Interviewer: The surface our nanobody covers is a patch of helices and loops on a DUF6950 domain-containing protein from Gammaproteobacteria.

The target is: MKRKNDWPTELANFLLKTRKTPFKWGENDCCLFAANAILAMGGKDVAKDVRGHYTTAIGARRIMKSLGAANVVELLTQRLGEPDGKLMRGAIVAVESDGQQVAGVFYHKPWALTVNDGLQGMPHESVIASWSLS

The starting binder, our first working design, is: EVQLVESGGGLVQPGGSLRLSCTASGMIDRISSMGWYRQAPGNQRELAATIFSGGAPHYADSVKGRFTISRDKNTVYLQMNSLKPEDTAVYYCHLILTRRGEGTEEYWGQGTQVTVSS

Predicted structure:
């Protein structure tokens, strides 16, 4: 994946903006957060097929299952390739919290957009897969 | 190369039916979704219906209950019943592929005209 020359600033600005943006299924949610981070850094929209195609958690789950992905790691692997386990600024991560997998982005710590608590910094040990995209 | 070939458009009276089809050919690794967008004169292109690789459909509110999307391998169909003048538009076949490790790729058909007029 290619990044903009100023991608670390763009990613930081994206995180600040996301903290202030209301959670909305199909636009700004736990499933799209990682794809939106990739866009902010200058990458392509890796969620173009699903963006705007669901309005509920149940709808999101139905689409993921229909795409042949049992979990977030499988979905991200289909789109980003095999995880490389490298944890560095701008890496995409899959984190596990309360028995659920969510996609996120690493910027000094793993960040994930959660349904109930918005944008959250997650412990390093919660990362179960990562994609440096270098 | 990926190509989308659409068919089934035409002129129909209100209350009538049409069935659109679109076949994808070429280097098709993995279909993520196929579907139909439409564009009426003076409007922006809008989603009508999408079907995901495992068969889950999604419909715009304006067509729910009247349109049915289905897919057989690389061919997507849109059965359009109870057609209204406001369904008049160019209908574009839409394909999203995933290629291993390379994200998603988007393809569009050249469009087929649907005209609903008495």
């Amino acid at each position: 994946m290619k990044r903009k020359n100023d991608w670390p600033t763009e990613l930081a600005n994206f995180l600040l903006k996301t903290r202030k943006t209301p959670f909305k299924w199909g636009e700004n949610d736990c499933c799209l957060f990682a794809a939106n981070a990739i866009l902010a850094m200058g990458g392509k929209d890796v969620a173009k097929d699903v963006r705007g195609h669901y309005t509920t958690a149940i709808g999101a789950r139905r689409i993921m299952k229909s795409l042949g992905a049992a979990n977030v790691v499988e979905l991200l692997t289909q789109r980003l390739g095999e995880p490389d386990g490298k944890l560095m600024r701008g890496a995409i991560v899959a984190v596990e919290s309360d028995g659920q997998q969510v996609a996120g982005v690493f910027y000094h710590k793993p960040w994930a957009l959660t349904v109930n608590d918005g944008l959250q910094g997650m412990p390093h040990e919660s990362v179960i897969a990562s994609w440096s995209l270098s | 190369e990926v190509q989308l070939v659409e068919s089934g458009g035409g002129l129909v009276q209100p209350g009538g039916s049409l069935r659109l089809s679109c076949t994808a050919s070429g280097m098709i690794d993995r279909i993520s979704s196929m579907g139909w967008y439409r564009q009426a004169p003076g409007n922006q292109r809008e989603l009508a219906a999408t079907i995901f690789s495992g068969g889950a459909p999604h419909y715009a509110d304006s067509v729910k209950g009247r349109f049915t999307i289905s897919r057989d391998k690389n061919t997507v169909y849109l059965q359009m019943n109870s057609l209204k003048p406001e369904d008049t538009a160019v209908y574009y076949c839409h394909l999203i592929l995933t290629r291993r490790g390379e994200g998603t790729e988007e393809y569009w058909g050249q469009g087929t005209q649907v005209t609903v007029s008495s």

How do they meet?

Designer: Numbering each chain sequentially, the binder's CDR2 loop covers target His53, Ile63 and Ser66, while CDR1 and CDR3 converge on target Asp49 and Arg79. Every structure and outcome here is computed, with nothing measured in a lab.

Interviewer: Is Ala56Leu/Glu106Ile likely to make the binder stickier?

Designer: No, likely far less sticky. Binder Ala56 rests against target Arg62, and binder Glu106 forms a salt bridge with target Lys48. Isoleucine cannot keep that charge pair, but no reliable pose emerges to show which change is responsible.

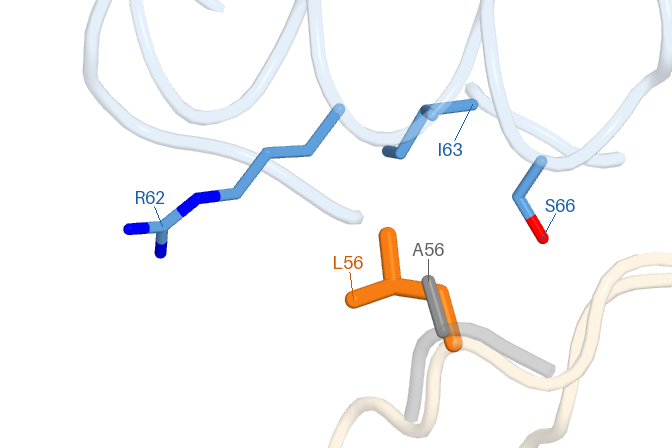
Ala56Leu beside target Arg62, Ile63 and Ser66, with the old side chain gray, the new one orange and target residues blue. Each close-up shows one of several predicted models, with close polar atoms joined by dashes; the discussion ignores those that don't recur across predictions.

Interviewer: Say whether Ala56Val/Gly101Arg hurts or helps binding.

Designer: Neither, as modelled, so the working design stands. Valine keeps alanine's contacts and adds packing against target Ser66. In CDR3, Gly101 only grazes the target, and arginine finds no lasting partner there.

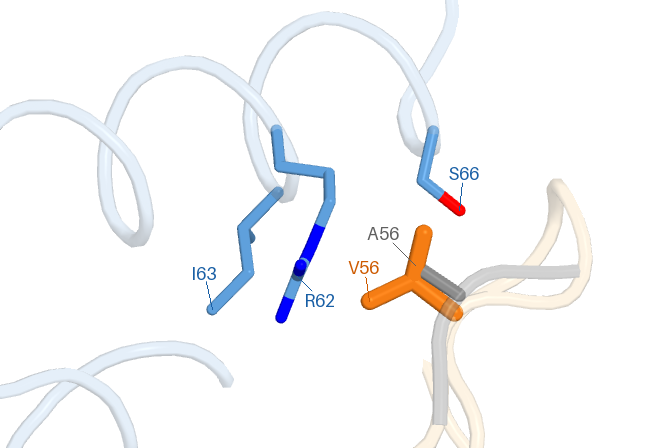
Ala56Val with target Arg62, Ile63 and Ser66.

Interviewer: Is Ser32Asn bad news for binding?

Designer: Yes, very bad news in the prediction. This CDR1 serine hydrogen-bonds to target Asp49 and Arg79, and with asparagine the binder has no dependable placement. Both are polar, so I suspect the site needs serine's small size.

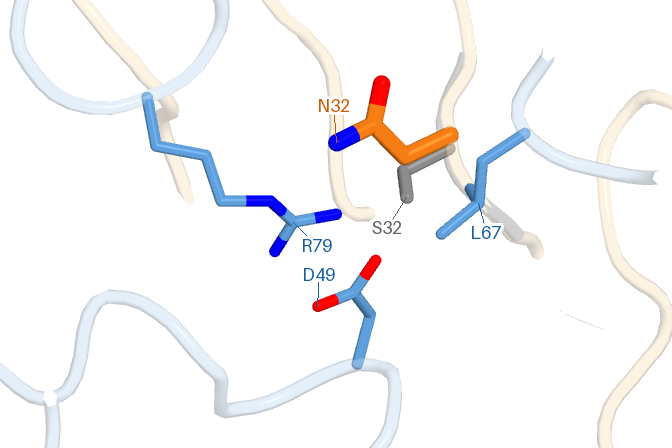
Ser32Asn with target Asp49, Leu67 and Arg79.

Interviewer: Does Ser32His/His58Ser improve binding, or is it a liability?

Designer: It's a large predicted liability, leaving the pose uncertain. It replaces that same serine and removes a CDR2 histidine that lies against target His53 and hydrogen-bonds to its backbone. Either loss could matter.

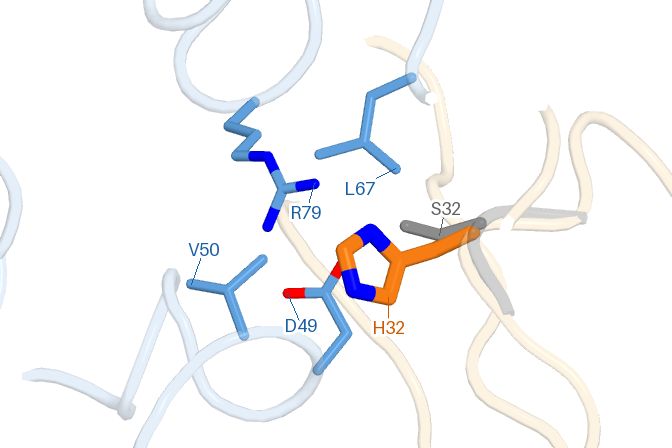
Ser32His laid onto the working design's pose, with target Asp49, Val50, Leu67 and Arg79.

Interviewer: If Ile96Leu were the only difference from the working design, would binding remain the same?

Designer: No, it is expected to fall sharply. In CDR3, Ile96 nestles against target Lys48 and Asp49, and leucine yields no trustworthy pose. The two are equal in size, which suggests that where the side chain branches matters.

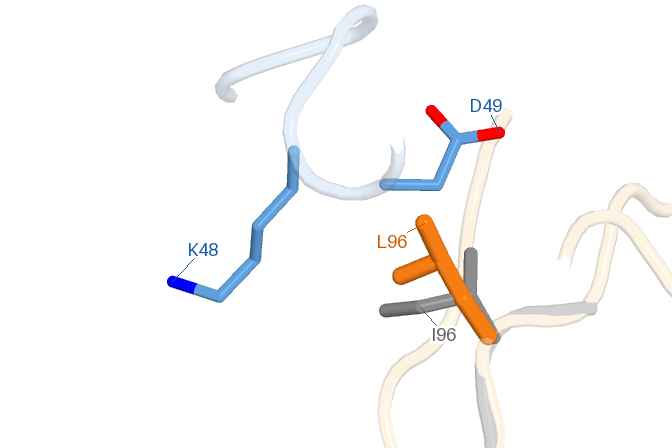
Ile96Leu laid onto the working design's pose, with target Lys48 and Asp49.

Interviewer: Characterise the binding outcome of Gly54His/Arg99Asp.

Designer: Severely impaired predicted binding, with no settled pose. In CDR2, the backbone of Gly54 hydrogen-bonds to target Ser66, whereas CDR3's Arg99 merely brushes target Gln78. Histidine may distort a turn that suits glycine, though the charge reversal could also contribute.

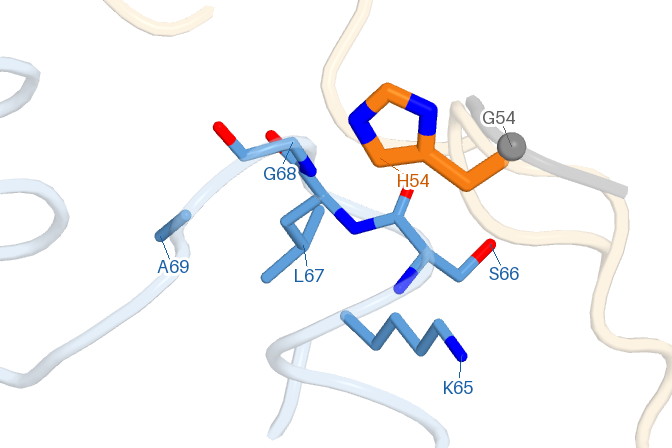
Gly54His laid onto the working design's pose, with target Lys65 through Ala69.

Interviewer: Is Ser32Asn/Ile96Asn likely to make the binder stickier?

Designer: No, likely far less sticky, and the pose is unresolved. Both original residues meet target Asp49. Ser32Asn is already damaging alone, so this says little about putting a polar group at binder position 96.

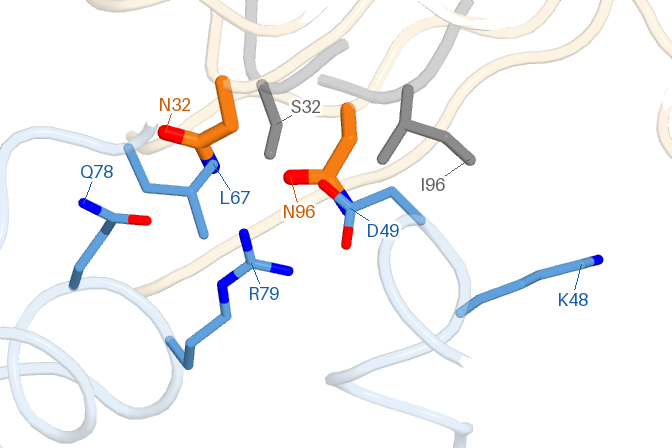
Ser32Asn/Ile96Asn with target Lys48, Asp49, Leu67, Gln78 and Arg79.

Interviewer: Does Ala56Leu/His58Asn hurt or help?

Designer: It helps predicted binding, and both changes enter the working design. Leu56 keeps alanine's contacts and extends its packing to target Ile63 and Ser66, plausibly burying more nonpolar surface. Asn58 keeps the bond to target His53's backbone and swaps packing for a hydrogen bond to its side chain. The gain comes despite binder Ser32, Thr50 and Phe52 each losing an interaction. Neither change can take sole credit, but Glu106Ile now looks the likelier culprit in the first pairing.

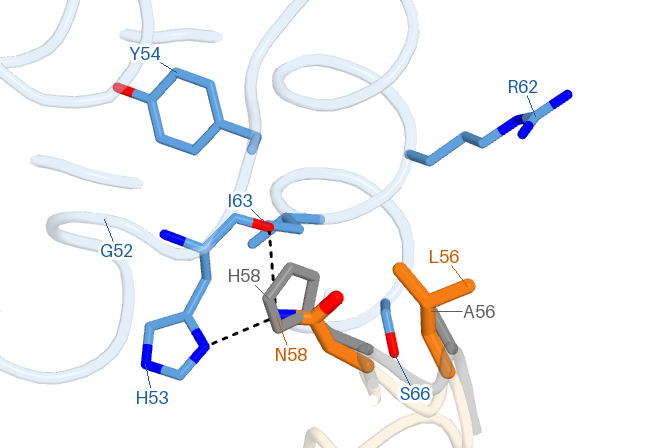
Ala56Leu/His58Asn with target His53, Arg62, Ile63 and Ser66.

Interviewer: Would Ser33Lys/Gly101Gln be bad news?

Designer: Yes, computed binding is far worse. CDR1's Ser33 hardly reaches target Asp49, while lysine hydrogen-bonds to that residue's backbone and to target His53. However, binder Leu47, Thr50 and Phe52 all lose their packing against that histidine. Gln101, like glycine, only skims the target, so my inference is that lysine's new bonds displace more valuable contacts.

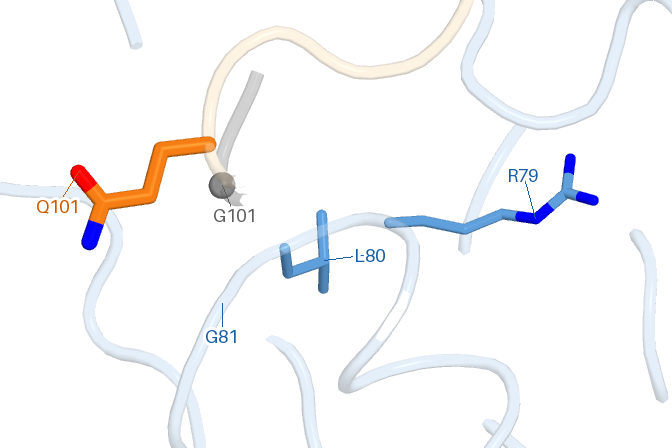
Gly101Gln with target Arg79, Leu80 and Gly81.

Interviewer: Is Phe52Tyr/Thr104Phe an improvement or a liability?

Designer: Neither; it's predicted to be neutral and isn't kept. In CDR2, tyrosine retains phenylalanine's contact with target Ile63 and Leu67 and adds hydrogen bonds to target His53 and the Asp49 backbone. In CDR3, Phe104 spreads over target Lys44 through Val46 and Arg79 but gives up threonine's bond to the Asp45 backbone. Binder Ser32 also shifts from target Asp49 to Arg79. The gains and losses may cancel.

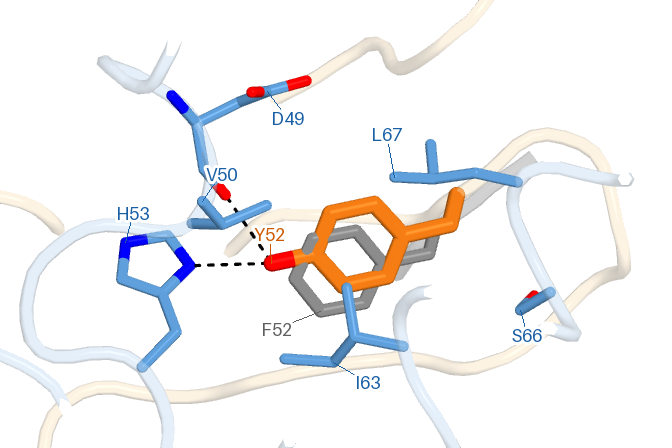
Phe52Tyr with target Asp49, Val50, His53, Ile63, Ser66 and Leu67.

Interviewer: With only Leu56Arg/Gly101Ala added, would binding stay the same?

Designer: No, it would be expected to drop steeply, and no convincing pose appears. Replacing leucine with arginine would put a positive charge beside target Arg62 and nonpolar Ile63. That seems a poor match, although the alanine can't be cleared.

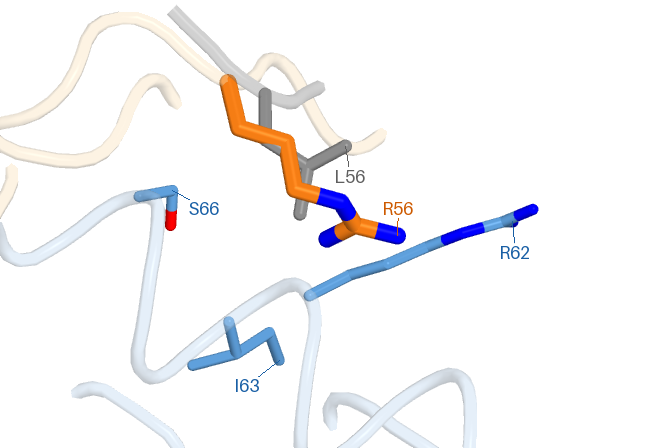
Leu56Arg with target Arg62, Ile63 and Ser66.

Interviewer: How would you characterise Leu56Ile?

Designer: Greatly impaired binding, as modelled. Isoleucine still touches target Arg62 and Ser66, but loses the Ile63 contact and the backbone hydrogen bond to Ser66. Branching next to the backbone probably keeps it from filling the space as leucine does.

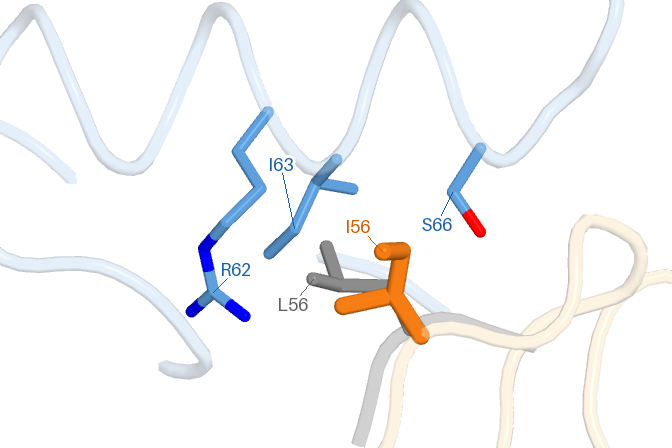
Leu56Ile with target Arg62, Ile63 and Ser66.

Interviewer: Is Thr98Leu likely to make the binder stickier?

Designer: Yes, likely stickier, and it joins the working design. This CDR3 threonine leans on target Arg79, while leucine reaches target Gln78 too. Those polar residues have hydrocarbon stems, which a longer nonpolar side chain can plausibly cover better.

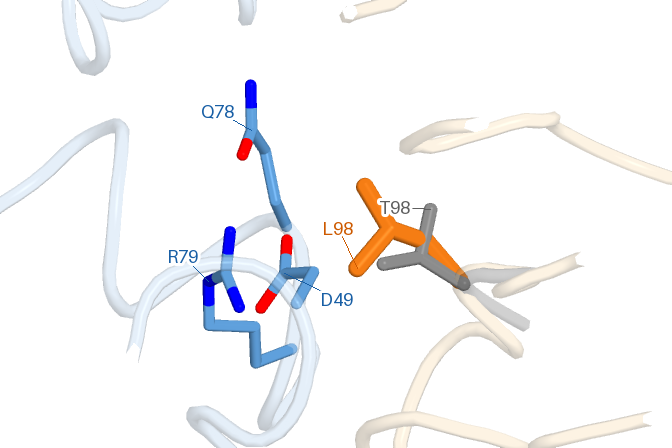
Thr98Leu with target Asp49, Gln78 and Arg79.

Interviewer: Say whether Leu56Asn/Thr104Lys hurts or helps.

Designer: It hurts predicted binding, and the binder adopts a different pose. Its position 56 leaves target Arg62, Ile63 and Ser66 for Leu87. Its position 104 leaves target Asp45 and Val46 to touch Ile128 and form a salt bridge with Glu96. These contacts apparently don't repay the loss of the original fit.

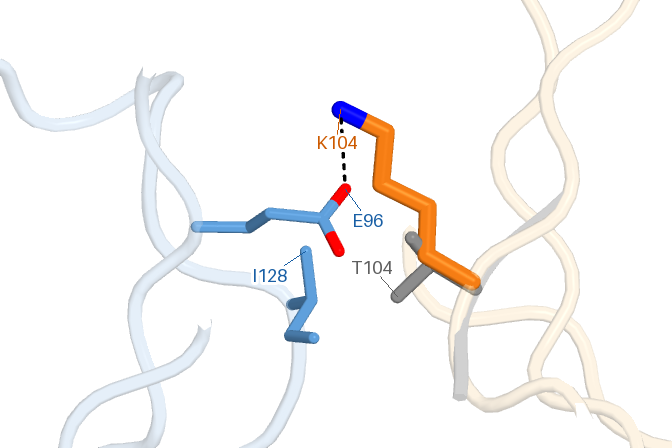
Thr104Lys with target Glu96 and Ile128, the working design laid onto the variant's pose.

Interviewer: Is Ser32Lys/Arg99Lys bad news for binding?

Designer: Yes, the prediction is far worse, with no credible pose. Binder Ser32 fits against target Asp49 and hydrogen-bonds to it, while binder Arg99 is peripheral. Lysine might seem a natural partner for aspartate, but as with asparagine and histidine here, it may simply be too big.

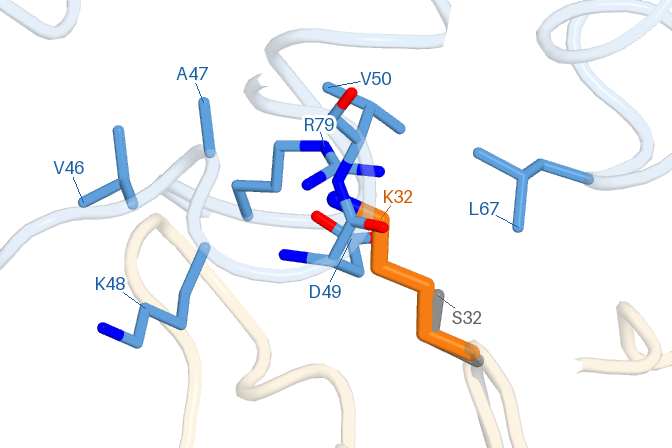
Ser32Lys laid onto the working design's pose, with target Val46 through Val50, Leu67 and Arg79.

Interviewer: Does Thr50Leu/Glu105Asp improve binding, or is it a liability?

Designer: It improves modelled binding, and both changes are carried forward. In CDR2, Leu50 sits against target His53, as threonine does. In CDR3, Glu105 has no consistent partner, but the shorter aspartate forms a salt bridge with target Lys44. The backbones of binder Gly101 and Glu102 also gain hydrogen bonds to target Arg79 and Lys44, respectively. CDR3 seems better seated, though leucine may share the credit.

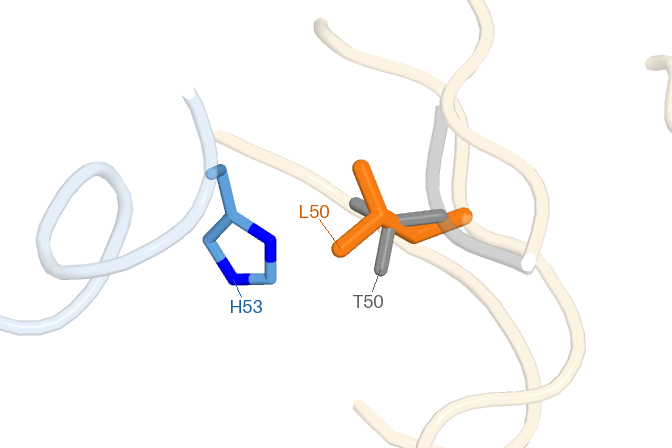
Thr50Leu with target His53.

Interviewer: If Leu56Val/Gly101Phe were the only difference, would binding remain the same?

Designer: No, predicted binding would decrease greatly. Valine holds target Ser66 but loses Arg62 and Ile63. Phe101 touches target Gly81 but lacks glycine's backbone bond to target Arg79. Binder Arg100 also loses its salt bridge to target Glu82, and binder Glu102 its backbone bonds. Both loops give something up, so either change could be responsible.

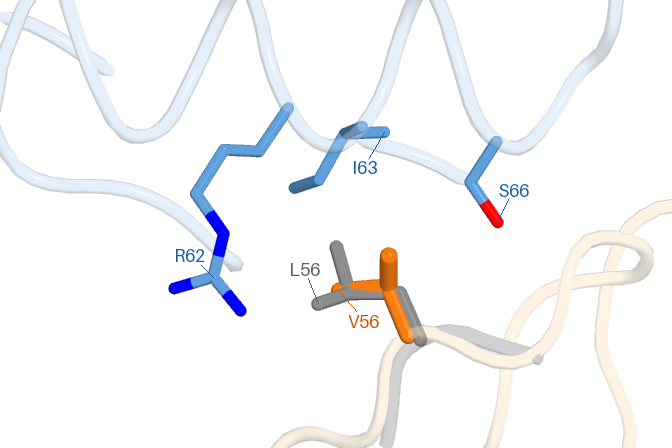
Leu56Val with target Arg62, Ile63 and Ser66.

Interviewer: Which design comes out best overall?

Designer: The one carrying Thr50Leu/Ala56Leu/His58Asn/Thr98Leu/Glu105Asp. Its interface is confidently modelled, and it is predicted to bind far better than the start.

Its sequence is: EVQLVESGGGLVQPGGSLRLSCTASGMIDRISSMGWYRQAPGNQRELAALIFSGGLPNYADSVKGRFTISRDKNTVYLQMNSLKPEDTAVYYCHLILLRRGEGTDEYWGQGTQVTVSS

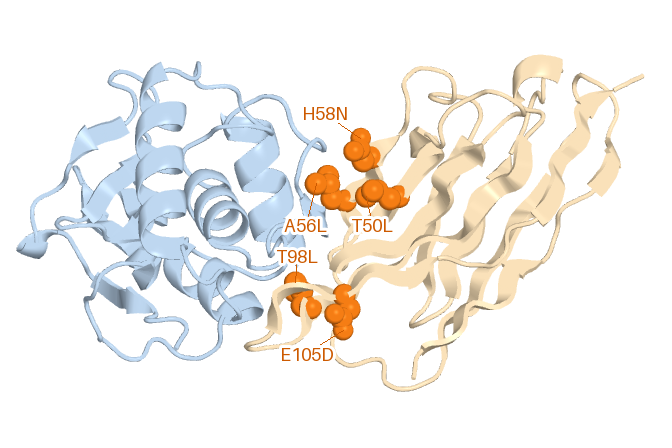
The whole final complex, with the target pale blue, the binder pale orange and the side chains that differ from the start as orange spheres.

Interviewer: What does this target want from a binder?

Designer: In CDR2, the predictions favor leucine at 56 against target Arg62, Ile63 and Ser66, with the backbone around binder Gly54 hydrogen-bonded to that serine. Binder Leu50 and Phe52 give target His53 nonpolar cover, and binder Asn58 supplies a polar partner. At target Asp49, they favor the binder's small Ser32 and branched Ile96.

Along CDR3, they favor leucine at 98 over target Gln78 and Arg79, and a backbone free to bond with that arginine from binder positions 101 to 103. Binder Thr104 holds target Asp45 and Val46, while binder Arg100, Asp105 and Glu106 face the opposite charges of target Glu82, Lys44 and Lys48.

They argue against enlarging binder Ser32, disturbing the packing around target His53, or treating leucine and isoleucine as interchangeable at binder positions 56 and 96. Polar or charged residues at 56 and bulk at 54 also look risky, though that evidence comes only from paired changes.